Fitting a two-helix minibinder to a histidine kinase

How do you grip a long stretch of helix where greasy side chains lie among charged ones? That is the problem posed by this histidine kinase from Candidatus Thioglobus. Its surface mixes leucines, valines and aromatic rings, which favor burial, with lysines and aspartates, which need water or a polar partner.

The target sequence: MLTHQWKQPLAALMLKTGTVRDKIQMLDIEDKDQKFLTKNLEGVESILNDQNHLIQDFRDFFHPNKEGTLFNLARAVKSSIEVLDGLFVKSDIKLDIGIDEKIEIIGIERDLRHVIINILKNAVDQINDKEVENPTITLTAIKKGCCTEIDIEDNAGGIDKDIIKTIFEPYVSTKQLNGTGLGLYISKRITQESFKGDISVENTKNGAKFCIVLLGNGEMEKSCSQNNLTIK

The starting binder, 80 residues long: SKKAERAIEALQEQLEKRLEKLENAVDKLEKKEDEEEKEKIKAEIIELITEVTALAVALSPMQQPLFFEFFAEAEEEEEQ

Predicted complex (target, then binder):
Amino acid sequence: MLTHQWKQPLAALMLKTGTVRDKIQMLDIEDKDQKFLTKNLEGVESILNDQNHLIQDFRDFFHPNKEGTLFNLARAVKSSIEVLDGLFVKSDIKLDIGIDEKIEIIGIERDLRHVIINILKNAVDQINDKEVENPTITLTAIKKGCCTEIDIEDNAGGIDKDIIKTIFEPYVSTKQLNGTGLGLYISKRITQESFKGDISVENTKNGAKFCIVLLGNGEMEKSCSQNNLTIK
Amino acid sequence: SKKAERAIEALQEQLEKRLEKLENAVDKLEKKEDEEEKEKIKAEIIELITEVTALAVALSPMQQPLFFEFFAEAEEEEEQ
């Protein structure tokens, strides 16, 4: 399989790169030369590591045993936050949650958690990179007819105007946003395929706001598809 | 698609080869005492790391097209 074929060569390349970097750090050379060489190898390691994470995300998304169930949205959000709890505490991030505890979603809970975790992690990375003062992430969710809207907003200064319109396209990224450029693309595909919804983003005064729209399955899904996603 | 897969494998092999050369040059530098030879080996190391960096960057963009095509094929099969 293609993903297995790539994973083993990546692991070997990462190990060799690390070995060379360690040896360079032990050389008796000028600090300027050592910093230049080490920085380049750290860049190579970062590129290879991002590819390894991408392969794992691909395997998780295309797992063949997917069957939708009814699950509680607030519970899914809480589980997603717990995965990142150490990062929120380490970065002193105020997390503000406003979710109706009664909202239930039909779909694969793990798929939604992947989307939420990816968006939250992007916000944490932006906050840390920009050393944001009083960092805040706000997550709200409301039911609007047969749709559910989840908003995740940060105060990390927003997304560059040059890339915001294309941020969900494959391979669009900055140094600290969307890593390899596939995380948000995969998140949008999951939302569209597993939940018959969509993801969008806009800049606010102080940050970026991601909006996830979810539709249910069955009767409600059919009604929502025809009426709520189409703009005249 | 099979052409792109072979191109990625070739880039990975080239990167591995350059990393091995780089490691060997680093080992040589550690053992040398002559300052003129050390400077020549340092120049070789700088050239090799530049090549390693360029190959890593090229590997990332090349994998992007293959990765996208692979996802498109998997999604098509899943919809059936």
């Amino acid at each position: 399989m293609l993903t297995h074929q790539w994973k083993q060569p990546l692991a070997a390349l990462m190990l060799k790169t690390g070995t060379v970097r360690d040896k360079i750090q032990m050389l008796d050379i000028e600090d300027k030369d050592q910093k230049f060489l080490t920085k380049n190898l750290e860049g190579v390691e970062s590129i290879l590591n991002d590819q390894n994470h991408l392969i794992q995300d691909f395997r998780d998304f295309f797992h063949p045993n997917k069957e939708g169930t009814l699950f509680n949205l607030a519970r899914a959000v809480k589980s997603s936050i717990e995965v990142l709890d150490g990062l929120f505490v380490k970065s002193d991030i105020k997390l503000d949650i406003g979710i109706d505890e009664k909202i239930e979603i039909i779909g694969i809970e793990r798929d939604l958690r992947h989307v939420i975790i990816n968006i939250l992690k992007n916000a944490v990375d932006q906050i840390n990179d920009k050393e944001v003062e009083n960092p805040t992430i706000t997550l709200t969710a409301i039911k609007k007819g047969c749709c559910t809207e989840i908003d995740i907003e940060d105060n990390a200064g927003g997304i560059d105007k040059d890339i915001i319109k294309t941020i969900f396209e494959p391979y669009v990224s900055t140094k600290q946003l969307n890593g390899t450029g596939l995380g948000l693309y995969i998140s949008k595909r999951i939302t569209q395929e597993s939940f018959k919804g969509d993801i969008s983003v806009e800049n606010t005064k102080n940050g970026a706001k991601f909006c996830i729209v979810l539709l249910g399955n069955g009767e409600m899904e059919k009604s929502c598809s025809q009426n709520n996603l189409t703009i005249k | 698609s099979k052409k792109a897969e072979r191109a990625i494998e070739a880039l990975q092999e080239q990167l591995e080869k350059r990393l091995e050369k780089l490691e060997n040059a680093v080992d040589k530098l550690e053992k040398k005492e002559d300052e003129e030879e050390k400077e020549k080996i340092k120049a070789e190391i700088i050239e090799l790391i530049t090549e390693v960096t360029a190959l890593a960057v090229a590997l990332s963009p090349m994998q992007q097209p293959l990765f996208f095509e692979f996802f498109a094929e998997a999604e098509e099969e899943e919809e059936q």

All structures and binding outcomes here come from computation, and none has been measured. Substitutions are always in the binder, and the residues they touch are the target's. Each mutant is built on the best design so far and compared with it.

1. The first mutant is Glu23→Asn/Gln63→Met/Phe70→Val. Glu23, on the first helix, forms salt bridges with the target's Lys16 and Lys23. On the second, Gln63 rests on Gln51 and Phe70 on Leu2, Thr3 and Phe58. Following these substitutions, the complex shows impaired predicted binding. Asn23 trades both bridges for a hydrogen bond to Lys23, Met63 moves to Trp6, and Val70 reaches only Leu2. Lost charge pairing or lost packing could be responsible.

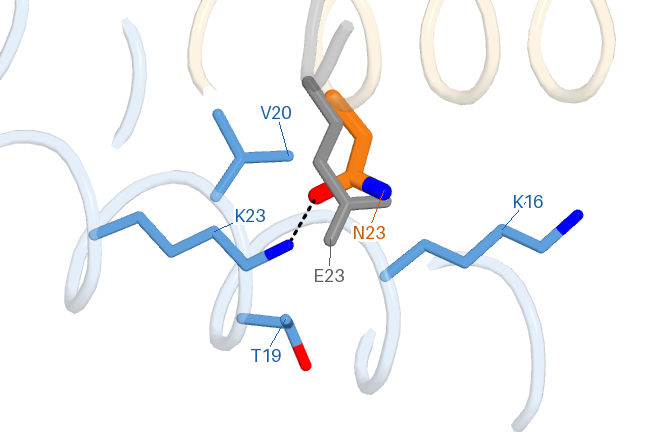
Glu23→Asn beside target Lys16, Val20 and Lys23, with the old side chain gray, the new one orange and target residues blue. In every panel, a dashed line is a polar contact in that particular model; the text goes by what most predictions agree on, which may be fewer bonds.

2. In Gln12→Asp/Lys42→Trp/Gln64→Met/Glu78→Leu, Gln12 starts against the target's Pro9 and Leu13, Lys42 against Ile29, and Gln64 hydrogen-bonded to the Tyr171 backbone. Glu78 has no regular partner. Carrying all four, the binder is predicted to be severely impaired. No reliable pose emerges, so the cause is unclear, though methionine cannot replace glutamine's side-chain hydrogen bonding.

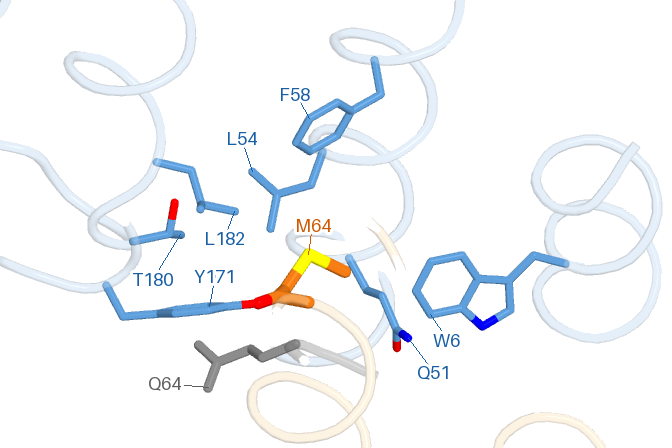
Gln64→Met near target Leu54, Tyr171 and Leu182.

3. Glu23→Gln/Ala56→Glu/Leu66→Asn/Phe70→Tyr alters the lysine-binding glutamate, an alanine grazing the target's Val44 and Ile47, a leucine on Trp6, and the ring on Leu2, Thr3 and Phe58. These substitutions badly compromise predicted affinity, leaving the binder's position uncertain. Three add polar groups beside hydrophobic surface, where shedding water is probably costly.

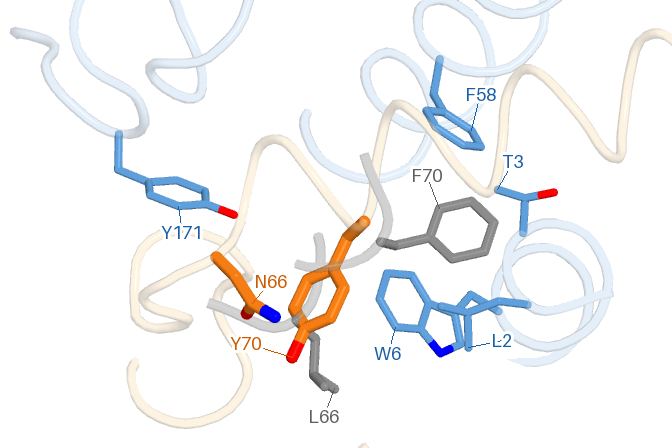
Phe70→Tyr and Leu66→Asn laid onto the earlier pose, near target Leu2, Trp6 and Phe58.

4. Next comes Glu20→Asp/Leu22→Ile/Ile49→Leu/Phe67→Tyr. Glu20 pairs with the target's Lys16, Leu22 touches Val20, Ile49 lies on Leu37, Asn40 and Leu41, and Phe67 meets Phe58 and Leu182. If these changes were made, binding would probably be compromised. The first three positions keep their partners, while Tyr67 leaves Leu182 and adds Trp6 and Ile55. The pose shifts, and binder Ile8 loses Trp6. The new hydroxyl may suit this oily patch poorly.

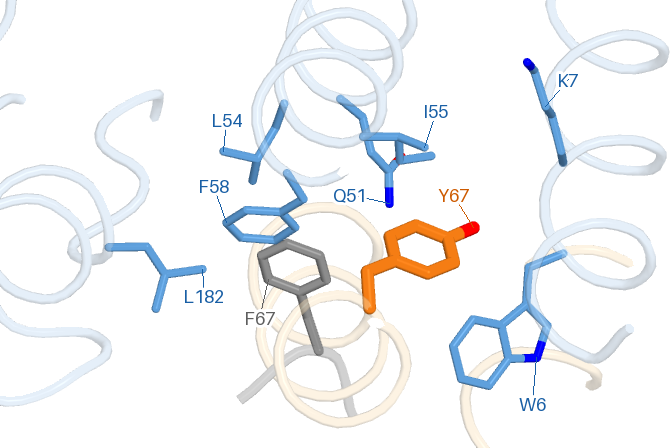
Phe67→Tyr among target Trp6, Ile55, Phe58 and Leu182.

5. Leu29→Phe/Phe68→Leu changes a contact with the target's Leu27 and a ring lying on Pro170, Tyr171 and Tyr185. The complex shows essentially unchanged predicted binding, and the mutant is set aside. Phe29 adds Ile29 while Leu68 gives up Tyr185. These may offset each other, or neither may matter much.

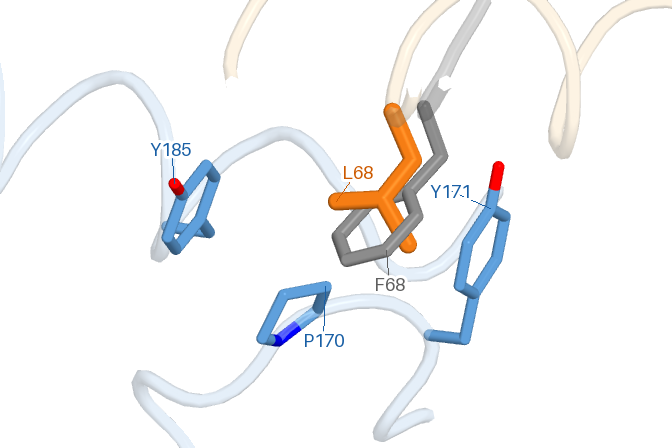
Phe68→Leu beside target Pro170, Tyr171 and Tyr185.

6. Glu23→Gly/Ile46→Pro replaces the lysine-binding glutamate and an isoleucine that brushes the target's Phe36 and Leu37. The binder is much weaker in predicted binding, with no dependable pose. Glycine is flexible and proline interrupts backbone hydrogen bonding, so both helices may be destabilized.

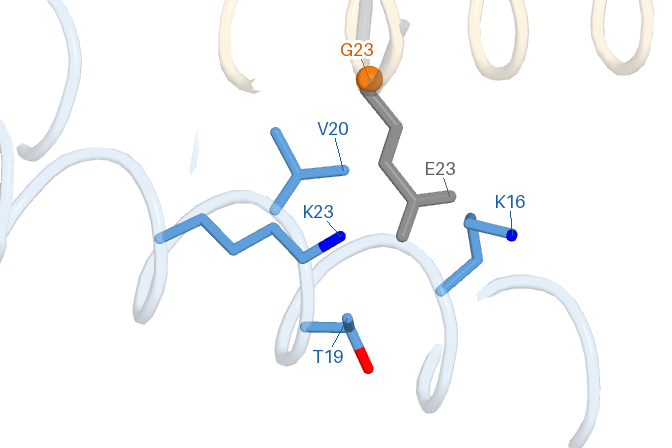
Glu23→Gly laid onto the earlier pose, near target Lys16, Val20 and Lys23.

7. Glu20→Asp/Ile49→Val/Leu66→Phe revisits the partner of the target's Lys16, the residue on Leu37, Asn40 and Leu41, and the leucine on Trp6. The combination boosts predicted affinity and becomes the best design so far. Asp20 and Val49 keep the same partners with smaller side chains, while Phe66 finds no lasting contact. Elsewhere, binder Lys42, Met62 and Phe67 gain Asp33, Thr180 and Trp6, respectively. The helices may settle more comfortably, but no single substitution can take credit.

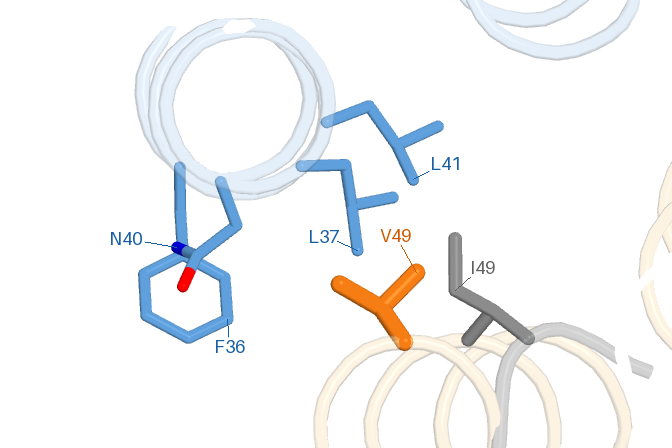
Ile49→Val against target Leu37, Asn40 and Leu41.

8. In Leu19→Trp/Gln63→Tyr/Ala72→Ile, Leu19 begins nestled among the target's Leu13, Lys16 and Thr17. Gln63 now has no steady partner, and Ala72 skims Phe62. With these changes, binding would probably be heavily compromised. No convincing complex forms. All three side chains grow, and tryptophan may overfill the space at 19.

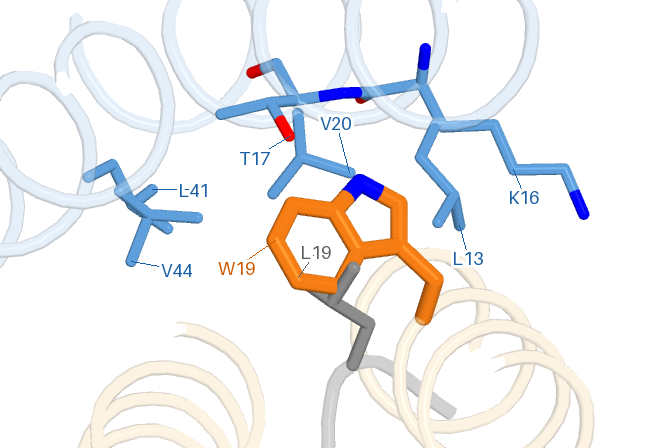
Leu19→Trp near target Leu13, Lys16 and Thr17.

9. Glu5→Asn/Ser60→Asp changes a residue on the target's Leu2 and another just within reach of Gln51. Following the pair, predicted binding is about the same, so neither is kept. Asn5 hydrogen-bonds to Gln5, and Asp60 only grazes Trp6 and Gln51. Both positions seem to tolerate a polar swap.

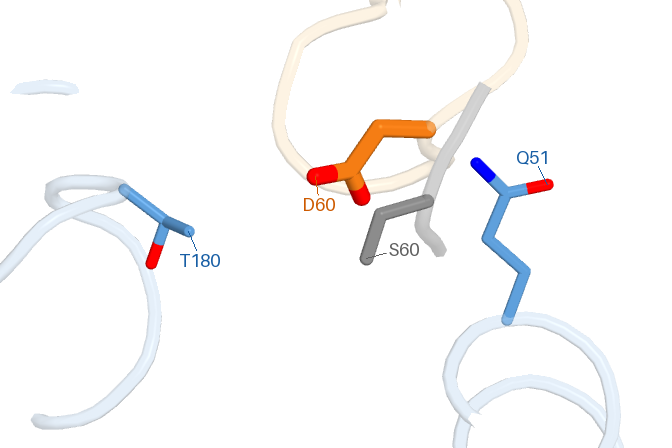
Ser60→Asp near target Gln51 and Thr180.

10. Leu19→Arg/Phe68→Gly/Glu73→Arg/Glu75→Gln replaces that nestled leucine, a ring now on the target's Tyr185, an unpartnered glutamate, and one touching Phe62. The binder is greatly impaired in predicted binding and cannot be placed reliably. Arginine at 19 would bring positive charge beside Lys16, and glycine could loosen the second helix.

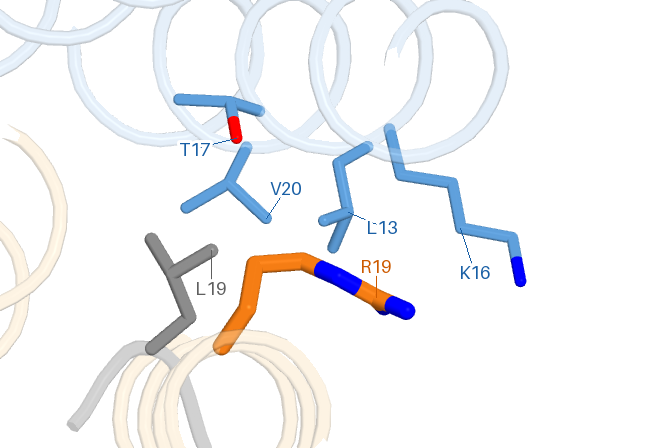
Leu19→Arg near target Leu13, Lys16 and Thr17.

11. In Glu30→Asp/Gln63→Arg/Phe71→Pro, Glu30 initially touches the target's Leu27, Gln63 is free, and Phe71 lies against Thr3, Phe58 and Phe62. The trio compromises predicted affinity. Asp30 keeps Leu27, and Arg63 gains Ile47 and a salt bridge to Asp50. But the pose shifts, and Pro71 ends up at distant Phe36. Losing the ring and kinking the helix probably outweigh the new bridge.

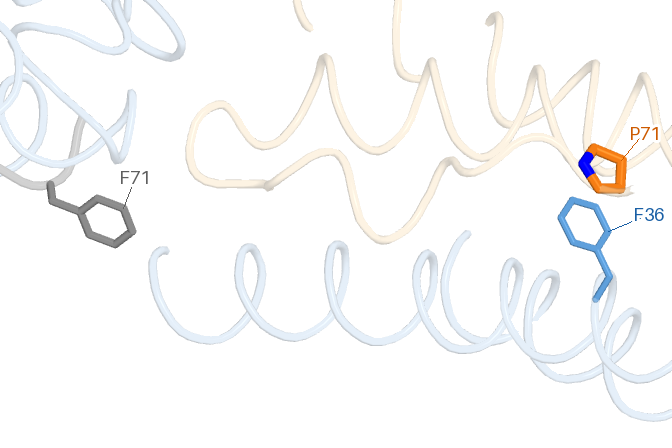
Phe71→Pro near target Phe36, with the old binder laid onto the new pose.

12. Leu29→Ile/Phe68→Ala/Phe70→Leu alters a glancing contact with the target's Leu27 and Ile29, the ring on Tyr185, and the ring now on Leu2 and Trp6. Binding would probably be little affected, and the mutant is dropped. Ile29 sits on Leu27, Ala68 on Pro170 and Tyr171, and Leu70 on Phe58. Neither ring appears essential.

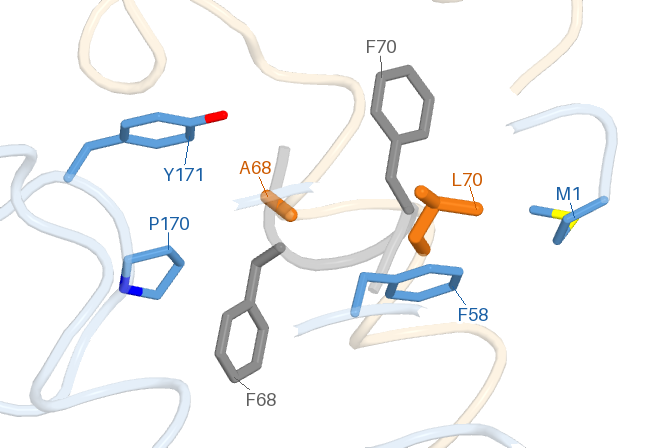
Phe68→Ala and Phe70→Leu near target Phe58, Pro170 and Tyr171, with the old binder laid onto the new pose.

13. Leu15→Gly/Phe68→Leu/Glu69→Arg/Phe71→Gly changes the leucine on the target's Leu13, a free glutamate, and the rings at 68 (on Tyr185) and 71 (on Thr3, Phe58 and Phe62). The complex shows sharply impaired predicted binding. In a shifted pose, Leu68 meets Leu2, Trp6 and Phe58, and Arg69 pairs with Glu193, but Gly15 hardly reaches Leu13 and Gly71 holds nothing. Since Leu68 was tolerated in mutant 5, the glycines are likelier culprits.

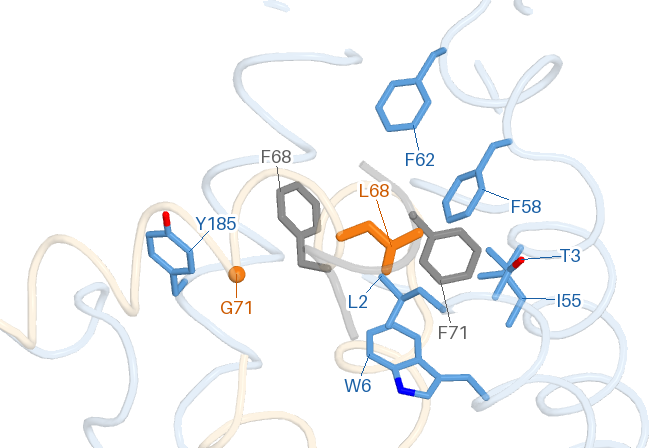
Phe68→Leu and Phe71→Gly near target Trp6, Phe58 and Phe62.

14. In Pro65→Val/Ala74→His, the proline starts lightly against the target's Tyr171 and the alanine has no consistent contact. Carrying both, the binder is improved in predicted binding and becomes the best design so far. Val65 lies on Tyr185 and Ile186, while His74 remains unpartnered. The pose shifts, letting binder Ser60 hydrogen-bond to Gln51. Valine adds hydrophobic contact and restores a backbone NH, which may help, though it is not tested alone.

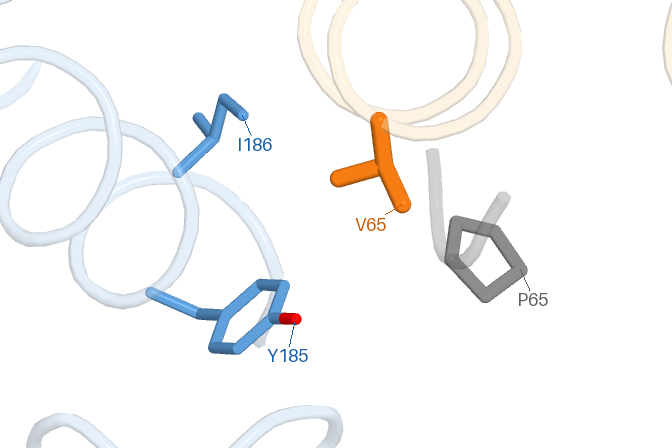
Pro65→Val beside target Tyr185 and Ile186, with the old binder laid onto the new pose.

15. Ile45→Leu/Ile46→Tyr/Pro61→Met/Gln63→Ile follows. Ile45 touches the target's Leu37, Ile46 skims Phe36 and Leu37, Pro61 rests on Gly183, and Gln63 now meets Leu10. These substitutions boost predicted affinity and are carried forward. Leu45 keeps Leu37, Tyr46 lies on Phe36 and hydrogen-bonds to Asp33, Met61 has no fixed partner, and Ile63 meets Gln51. As the pose shifts again, binder Phe70 gains Phe58. Tyrosine plausibly suits a spot where a ring adjoins a carboxylate, but the gain belongs to all four together.

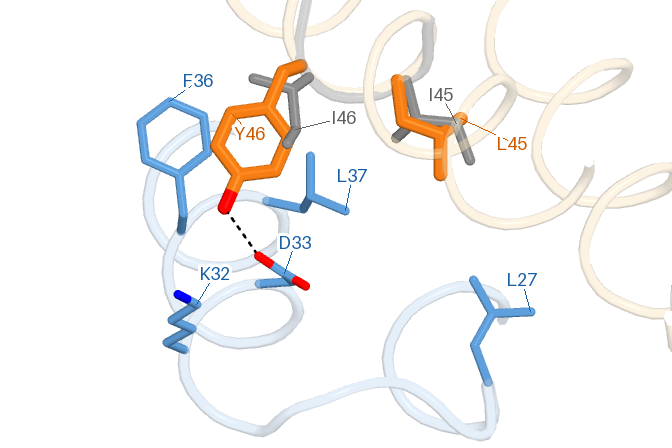
Ile46→Tyr and Ile45→Leu near target Asp33, Phe36 and Leu37, with the old binder laid onto the new pose.

16. Glu23→Asn/Thr53→Val/Glu75→Lys replaces the glutamate bridging the target's Lys16 and Lys23, a threonine brushing Asn40 and Val44, and a glutamate grazing Tyr185. Binding would probably stay about level, so none is kept. Asn23 hydrogen-bonds to Lys23, Val53 settles on Asn40 and Val44, and Lys75 is unengaged. Binder Glu16 now pairs with target Lys16, perhaps compensating for the lost bridges.

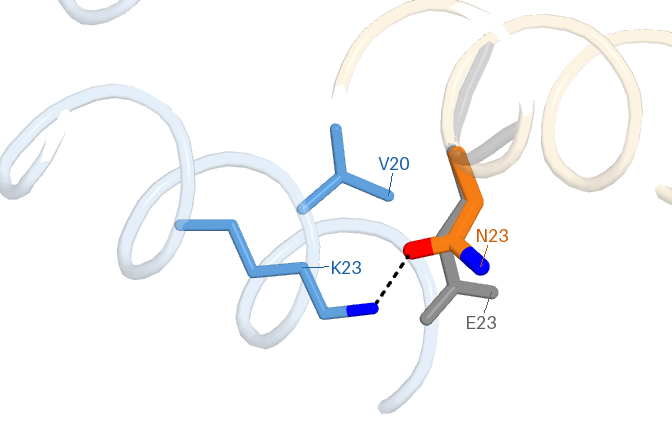
Glu23→Asn beside target Val20 and Lys23, with the old binder laid onto the new pose.

17. Glu23→Asp/Phe68→Met shortens the same glutamate and replaces a ring now on the target's Tyr171. The complex shows practically unchanged predicted binding, and the pair is not retained. Asp23 keeps only the Lys23 bridge, while Met68 stays on Tyr171 and adds a backbone hydrogen bond. Both positions apparently have some latitude.

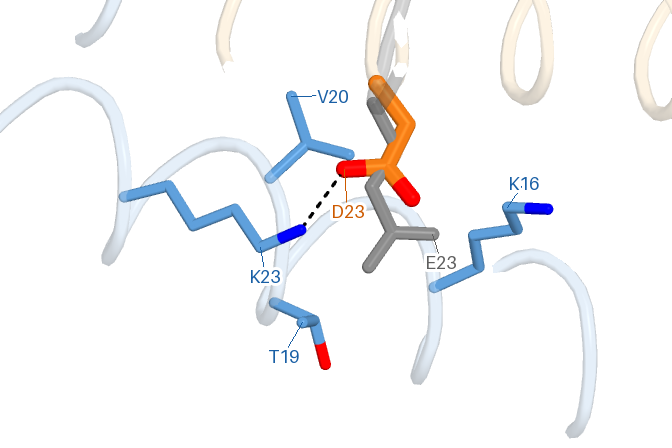
Glu23→Asp beside target Lys16, Val20 and Lys23.

The best design overall is mutant 15, which also carries the substitutions of mutants 7 and 14. It is predicted to bind far better than the start, with a confidently modelled interface.

Its sequence: SKKAERAIEALQEQLEKRLDKLENAVDKLEKKEDEEEKEKIKAELYELVTEVTALAVALSMMIQVFFFEFFAEHEEEEEQ

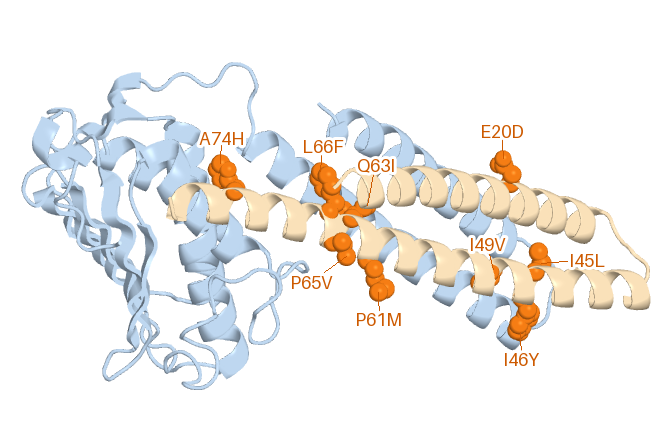
The final complex, with the target pale blue, the binder pale orange and side chains that differ from the start as orange spheres.

What does this target want? The predictions favor a continuous hydrophobic stripe: binder Leu15, Leu19, Leu22 and Val26 along the target's helix from Leu13 to Leu27, and Leu45, Val49, Val52 and Ala56 along the stretch from Leu37 to Ile47. They also favor phenylalanines at binder positions 67 and 71, against the aromatic patch around target Phe58. Position 68 accepts smaller nonpolar side chains, and 70 accepts leucine.

Polar contacts flank this core. Binder Asp20, Glu23 and Asp27 face the target's Lys16 and Lys23, although asparagine or aspartate can serve at 23. Binder Lys42 and Tyr46 engage target Asp33, while Ser60 and Gln64 hydrogen-bond to Gln51 and the Tyr171 backbone.

The predictions disfavor new glycines or prolines in the helices, tryptophan or arginine at 19, loss of the ring at 71, and added polar groups against hydrophobic patches. Because every mutant combines substitutions, each of these preferences remains an inference.